# Mutating a nanobody against a Cellvibrio carrier domain-containing protein

The target is a carrier domain-containing protein from unclassified Cellvibrio.

Target sequence: MSDANVLTPINNRVQPDSVDGVSQRIFFHLKKRIDADYPDFTEPLRSDMSFDYIGLDSVSRVELVTDLANDFGIKLDPTAAYDFVTIGSLAEFVWSEISGTTLDLKKALGV

Starting nanobody, numbered sequentially along the chain: DVQLQASGGGSVQAGGSLRLSCVASQNIDSKDAFGWYRQVPGSQRERVALIVDSSTKYAGSVEGRFTISRDNAKNSIYLQMNNLKPEDSAVYYCRALTYGFYWGQGTQVTVSS

In silico complex, binder last:
Amino acid sequence: MSDANVLTPINNRVQPDSVDGVSQRIFFHLKKRIDADYPDFTEPLRSDMSFDYIGLDSVSRVELVTDLANDFGIKLDPTAAYDFVTIGSLAEFVWSEISGTTLDLKKALGV
Amino acid sequence: DVQLQASGGGSVQAGGSLRLSCVASQNIDSKDAFGWYRQVPGSQRERVALIVDSSTKYAGSVEGRFTISRDNAKNSIYLQMNNLKPEDSAVYYCRALTYGFYWGQGTQVTVSS
């Protein structure tokens, strides 16, 4: 068993099994964008960080949501990162769409 | 699915008040989440108020000055804006979260000094 088999294609398409799995996919996509477009942001990503704090612009938010929809094979409103404004809250929402579970809106929206 | 139409914008001097209204096209469930958002041209959209059931949350820049409320019998969500500042000038949008994320038309608020 080689590391190339572990690191490649089937795992990239596997549905997550938890909110944390969705968060890790968000971290992956954000890290790529930050490295490319926001080089001054050097903090390790955390679930409680907001997209405003990171400085993610409108295009990057739409692209993030589109990437997640494509990764998981689901439909998502491209503007979802304006309702779910932290990494963790977006992960809660996306997980509810993947799993069909009921989203606790008060918790996810911080109300 | 559910479409919301924002209205009630206008021009007002600093220190003034406005009340925005948002009417839903269909009956709204008390468990539904609703929000008011605003956007200045060239800037990102900002969430200013949320209501879920009877619970509310506000952006720090408007807390104490803005109040979101709902009237389920009229399928309406309101934003009472008091002590308005020039910084509050924006297009305001309302939306029902979880109903397809439709943004609809906004209503312009202009606060002059």

All structures and binding outcomes described here are computed predictions, not measurements.

## Round 1

What does L97F do in the binder's CDR3? It is predicted to bind worse than the starting design, which remains the current lead. Neither docks in a reliable pose, so contacts cannot explain the difference.

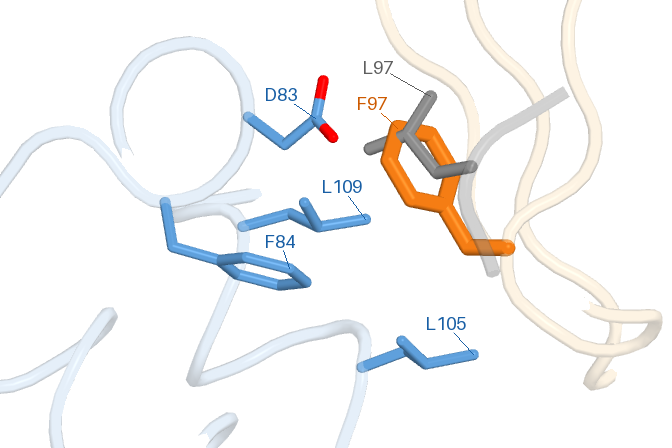
L97F near target D83, F84, L105 and L109, with the old side chain gray, the new one orange and target residues blue. Each close-up shows one of several predicted models, with close polar atoms joined by dashes; the text follows the consensus of the predictions, so the two can differ.

## Round 2

How does R95N, also in CDR3, fare? Predicted affinity is lower, and the mutation is dropped. It removes a positive charge, but with both poses uncertain, no particular interaction can be blamed.

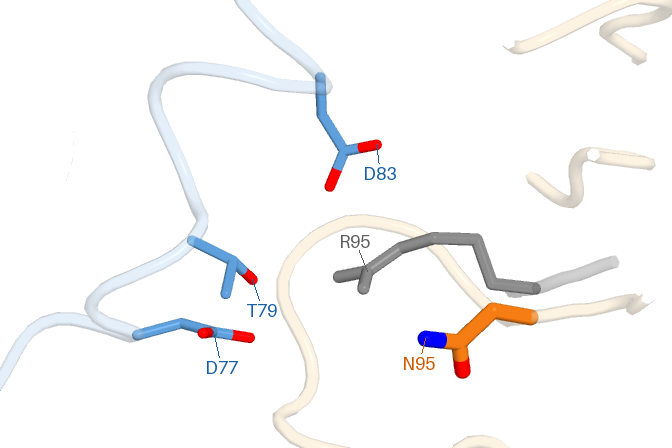
R95N with target D77, T79 and D83.

## Round 3

What happens when S55D adds an acid to CDR2? The mutation is predicted to be beneficial and joins the current lead. The binder now has a well-defined pose, in which D55 rests against target K106 and forms a salt bridge with it. This charge pair plausibly helps position the loop.

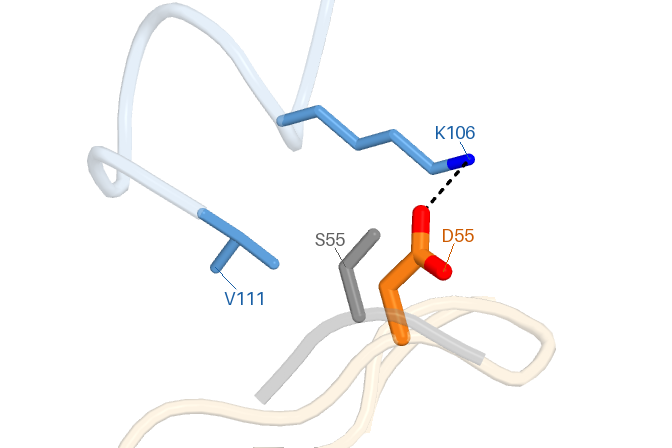
S55D beside target K106 and V111.

## Round 4

What comes of S30D+F101L, in CDR1 and CDR3? The pair is predicted to bind far better, and both are kept. Position 30 has no consistent target contact before or after. Binder F101 lay against target D77 and P78, whereas L101 meets D77, A80, F84 and F93.

Elsewhere, binder R47 gains contact with target D83 and a hydrogen bond to the L109 backbone. Binder L50 moves from target L109 to V111, and binder Q44 loses its hydrogen bonds to target S58 and Y82. The smaller leucine at 101 may let the whole interface settle, though neither mutation is tested alone.

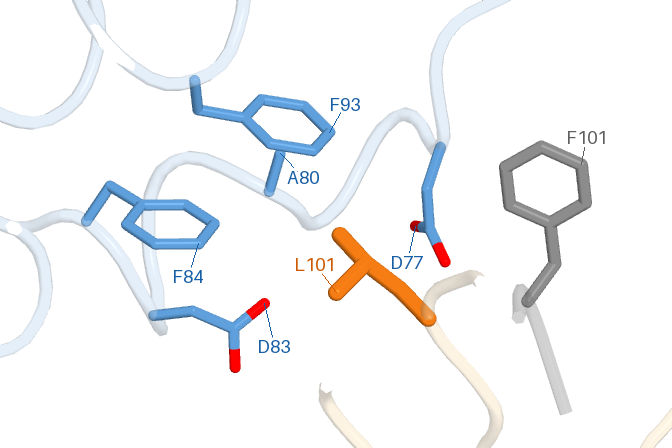
F101L with target D77, A80, D83, F84 and F93, the old binder overlaid on the new pose.

## Round 5

Does L50N in CDR2 make a difference? It is predicted to be deleterious, so leucine stays. L50 sits against target V111, while asparagine only grazes L109 and V111. Binder R47 and T98 also lose touch with target V85 and L105, respectively. A polar amide probably suits this nonpolar patch poorly.

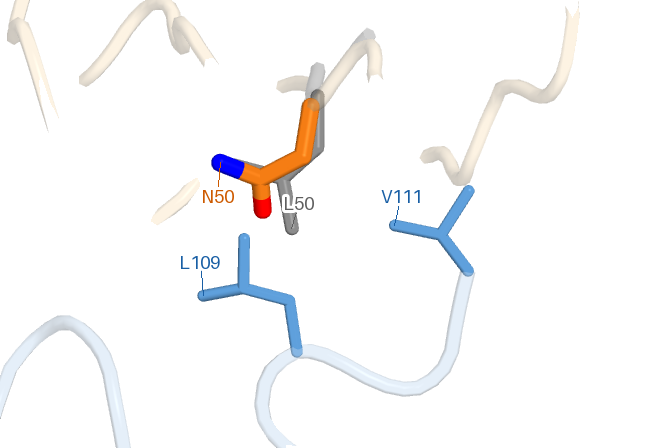
L50N next to target L109 and V111.

## Round 6

How does L97F behave in the current lead? Predicted affinity is essentially unchanged, and L97 is retained. Leucine contacts target D83 and L109, and the ring adds F84 and L105. However, binder T98 loses target L105, and binder Q44 trades target L56 and D57 for Y82. The gains and losses may cancel.

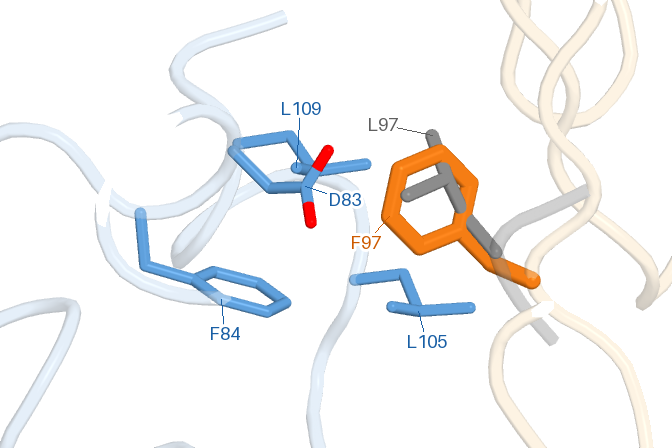
L97F among target D83, F84, L105 and L109.

## Round 7

What about T98I in CDR3? This variant is predicted to bind worse and is set aside. Threonine touches target L105, but isoleucine finds no lasting partner. Binder Y37, L97 and W103 gain contacts with target Y82, F84 and T79, respectively, while binder R47 loses its packing against target D83 and V85. Since round 6 shed the T98 contact without net cost, the R47 losses may matter more.

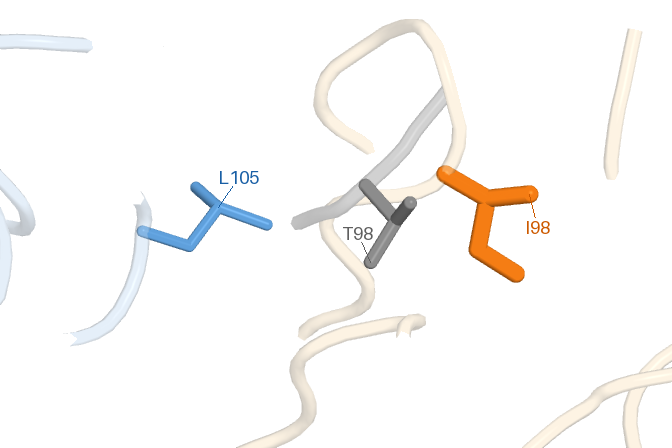
T98I and target L105.

## Round 8

What if L50K places a charge in CDR2? Predicted affinity is far lower, and the current lead stands. Leucine's contact with target V111 gives way to a complex with no dependable pose. Burying a charge against nonpolar residues is a likely cause.

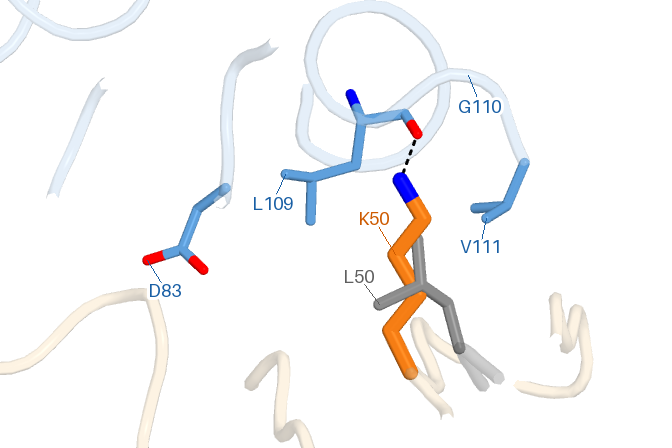
L50K with target D83, L109, G110 and V111.

## Round 9

How does the CDR2 charge reversal D53K turn out? It is predicted to be strongly deleterious and is discarded. Binder D53 forms a salt bridge with target K106, and with lysine there the binder cannot be placed reliably. Attraction has presumably become repulsion.

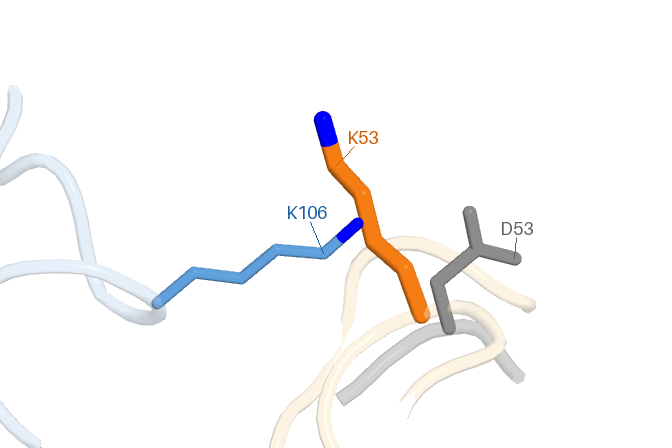
D53K near target K106, the variant overlaid on the earlier design's pose.

## Round 10

What does swapping isomers with L50I do? The variant is predicted to bind far worse, so L50 remains. Isoleucine contacts target L109 instead of V111. Binder D55 shifts its packing from target K106 to V111, binder K57 loses V111, and binder R47 no longer lies against target D83. Hydrophobicity alone seems insufficient here, as branching nearer the backbone may disturb the neighbors.

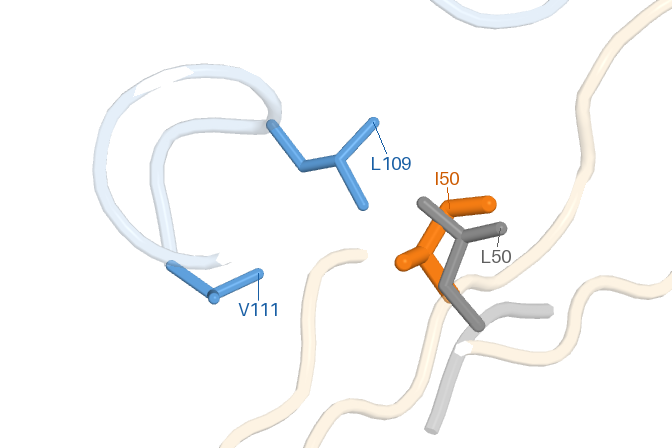
L50I beside target L109 and V111.

## Round 11

Where does L101M in CDR3 leave the design? Predicted affinity is much lower, and leucine is kept. Methionine touches target P78 in place of D77, A80, F84 and F93. Binder Q44 regains its hydrogen bonds to target S58 and Y82, and binder R95 presses against target D83, but binder R47 loses contacts with target D83, V85 and L109. This resembles the arrangement before round 4, suggesting that leucine's shape supports the newer pose.

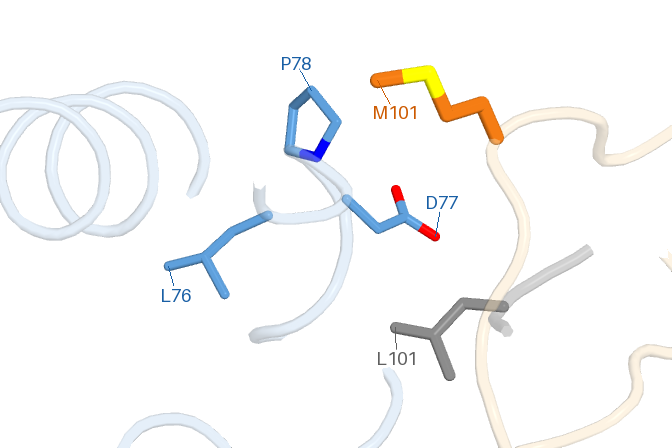
L101M with target L76, D77 and P78, the old binder overlaid on the new pose.

## Round 12

What results from L50V+L97F? The combination is predicted to bind far worse, and neither mutation is adopted. Binder L50 touched target V111 and binder L97 touched target D83 and L109, but the variant has no trustworthy pose. Because L97F alone was neutral on this same lead, suspicion falls on the short, beta-branched valine.

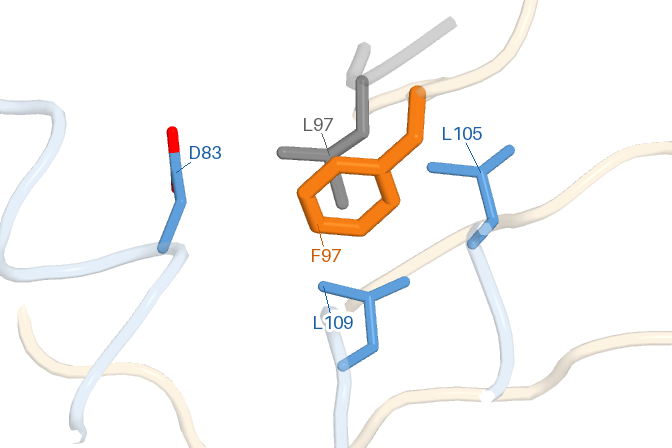
L97F of the double mutant, with target D83, L105 and L109.

## Round 13

How does Y99K in CDR3 affect binding? Predicted affinity is higher, making this the current lead. Neither side chain holds a stable contact with the target. Binder L97 gains target F84 as binder L101 loses it, and binder T98 leaves target L105. These shifts do not clearly explain the gain, though added positive charge might complement the acidic site from a distance.

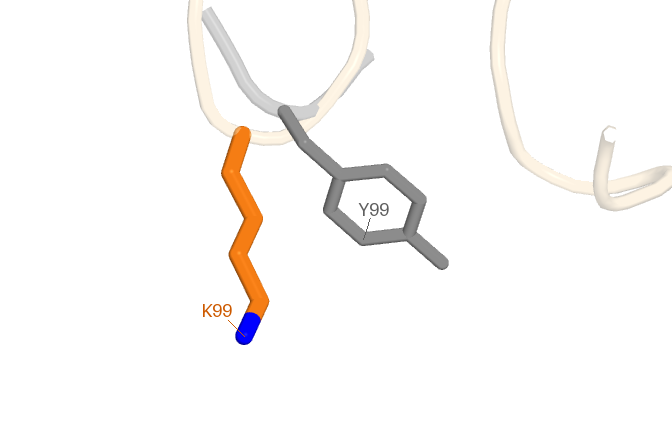
Y99K, with no target residue near enough to draw.

## Round 14

What follows from D55T+R95L, in CDR2 and CDR3? The pair is predicted to be highly deleterious and is not carried forward. Binder D55 made a salt bridge with target K106, while binder R95 paired with target D77 and D83 and hydrogen-bonded to T79. Without them the pose becomes uncertain. Lost charge pairing is the likely reason, but each mutation's share is unknown.

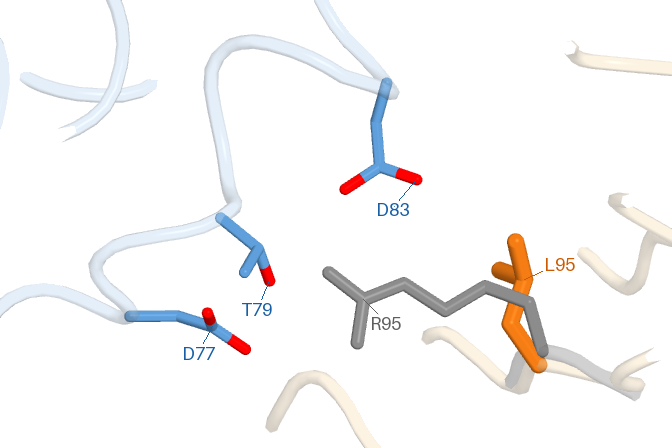
R95L with target D77, T79 and D83, the variant overlaid on the earlier design's pose.

## Round 15

What is the effect of K31D+L97F? It is predicted to be neutral, leaving the current lead unchanged. In CDR1, either residue at 31 only brushes target L105. Binder F97 keeps leucine's contacts with target D83, F84 and L109 and adds L105, while binder L101 loses target A80. Again, the ring's extra reach comes with no evident advantage.

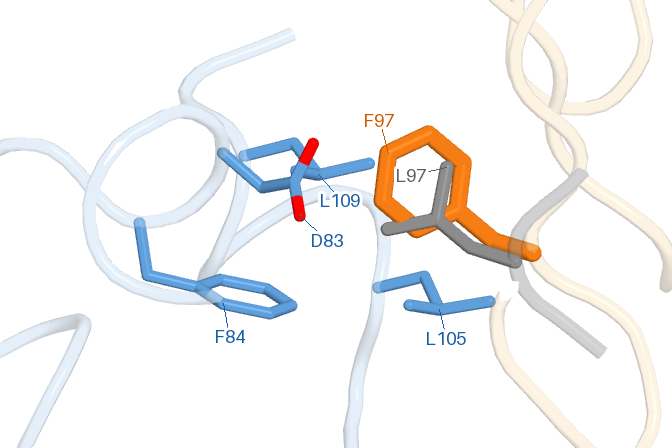
L97F alongside target D83, F84, L105 and L109.

## Round 16

How does the larger ring of L97W compare? It is predicted to bind much worse, so L97 stays. Tryptophan hydrogen-bonds to target D83, keeps L109 and reaches L105, but gives up F84. Binder K57 gains a hydrogen bond to the target G110 backbone, while binder R47 and L101 lose packing against target D83 and A80, respectively. The indole may be too bulky for its neighbors to stay seated.

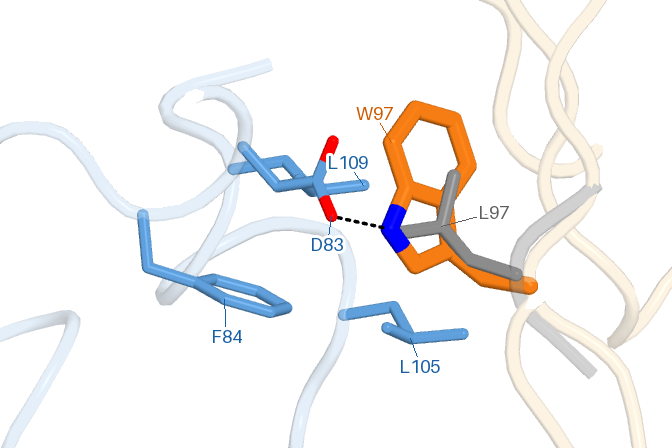
L97W with target D83, F84, L105 and L109.

## Round 17

What does D29Y change in CDR1? Predicted affinity is about the same, and the mutation is not kept. Neither residue engages the target consistently, which probably explains the indifference.

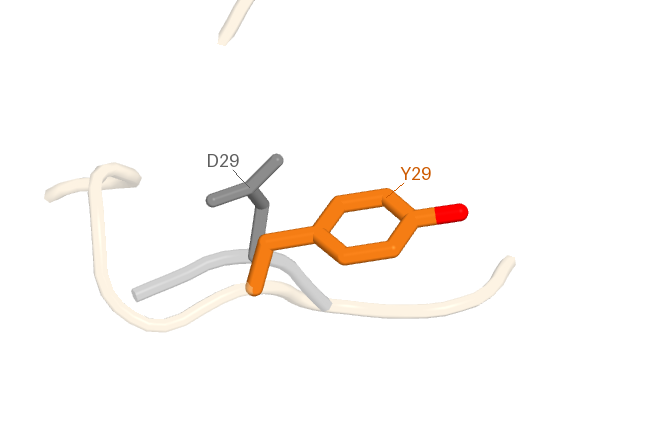
D29Y, with no target residue close enough to show.

## What the predictions favor

The best design overall is S30D+S55D+Y99K+F101L, which has a confidently modelled interface and is predicted to bind far better than the start.

Final sequence: DVQLQASGGGSVQAGGSLRLSCVASQNIDDKDAFGWYRQVPGSQRERVALIVDSDTKYAGSVEGRFTISRDNAKNSIYLQMNNLKPEDSAVYYCRALTKGLYWGQGTQVTVSS

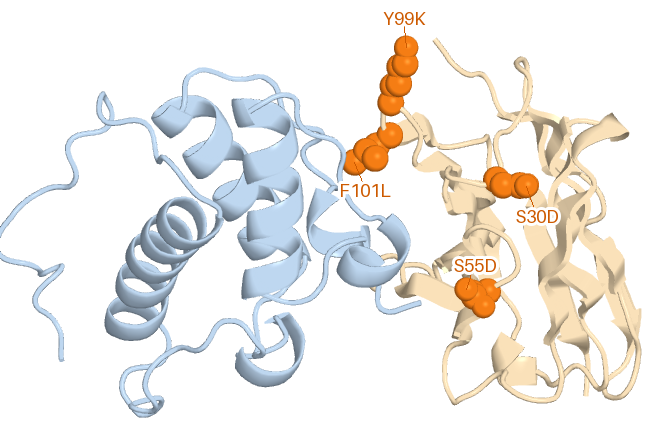
The final complex, with the target pale blue, the binder pale orange and the mutated side chains as orange spheres.

The predictions favor complementary charges at two sites. Acids at binder 53 and 55 pair with target K106, and arginine at binder 95 bridges target D77 and D83. The binder's framework adds hydrogen bonds: Y37 to target D83, R47 to the backbone of target D83 and L109, and W103 to target T79.

The nonpolar contacts favor leucine: binder L50 against target V111, binder L97 against target F84 and L109, and binder L101 against target A80 and F93. Once the pose is established, position 97 also tolerates phenylalanine.

For higher predicted affinity, avoid polar, charged or beta-branched residues at binder 50, tryptophan at 97, isoleucine at 98, methionine at 101, and mutations that break the salt bridges.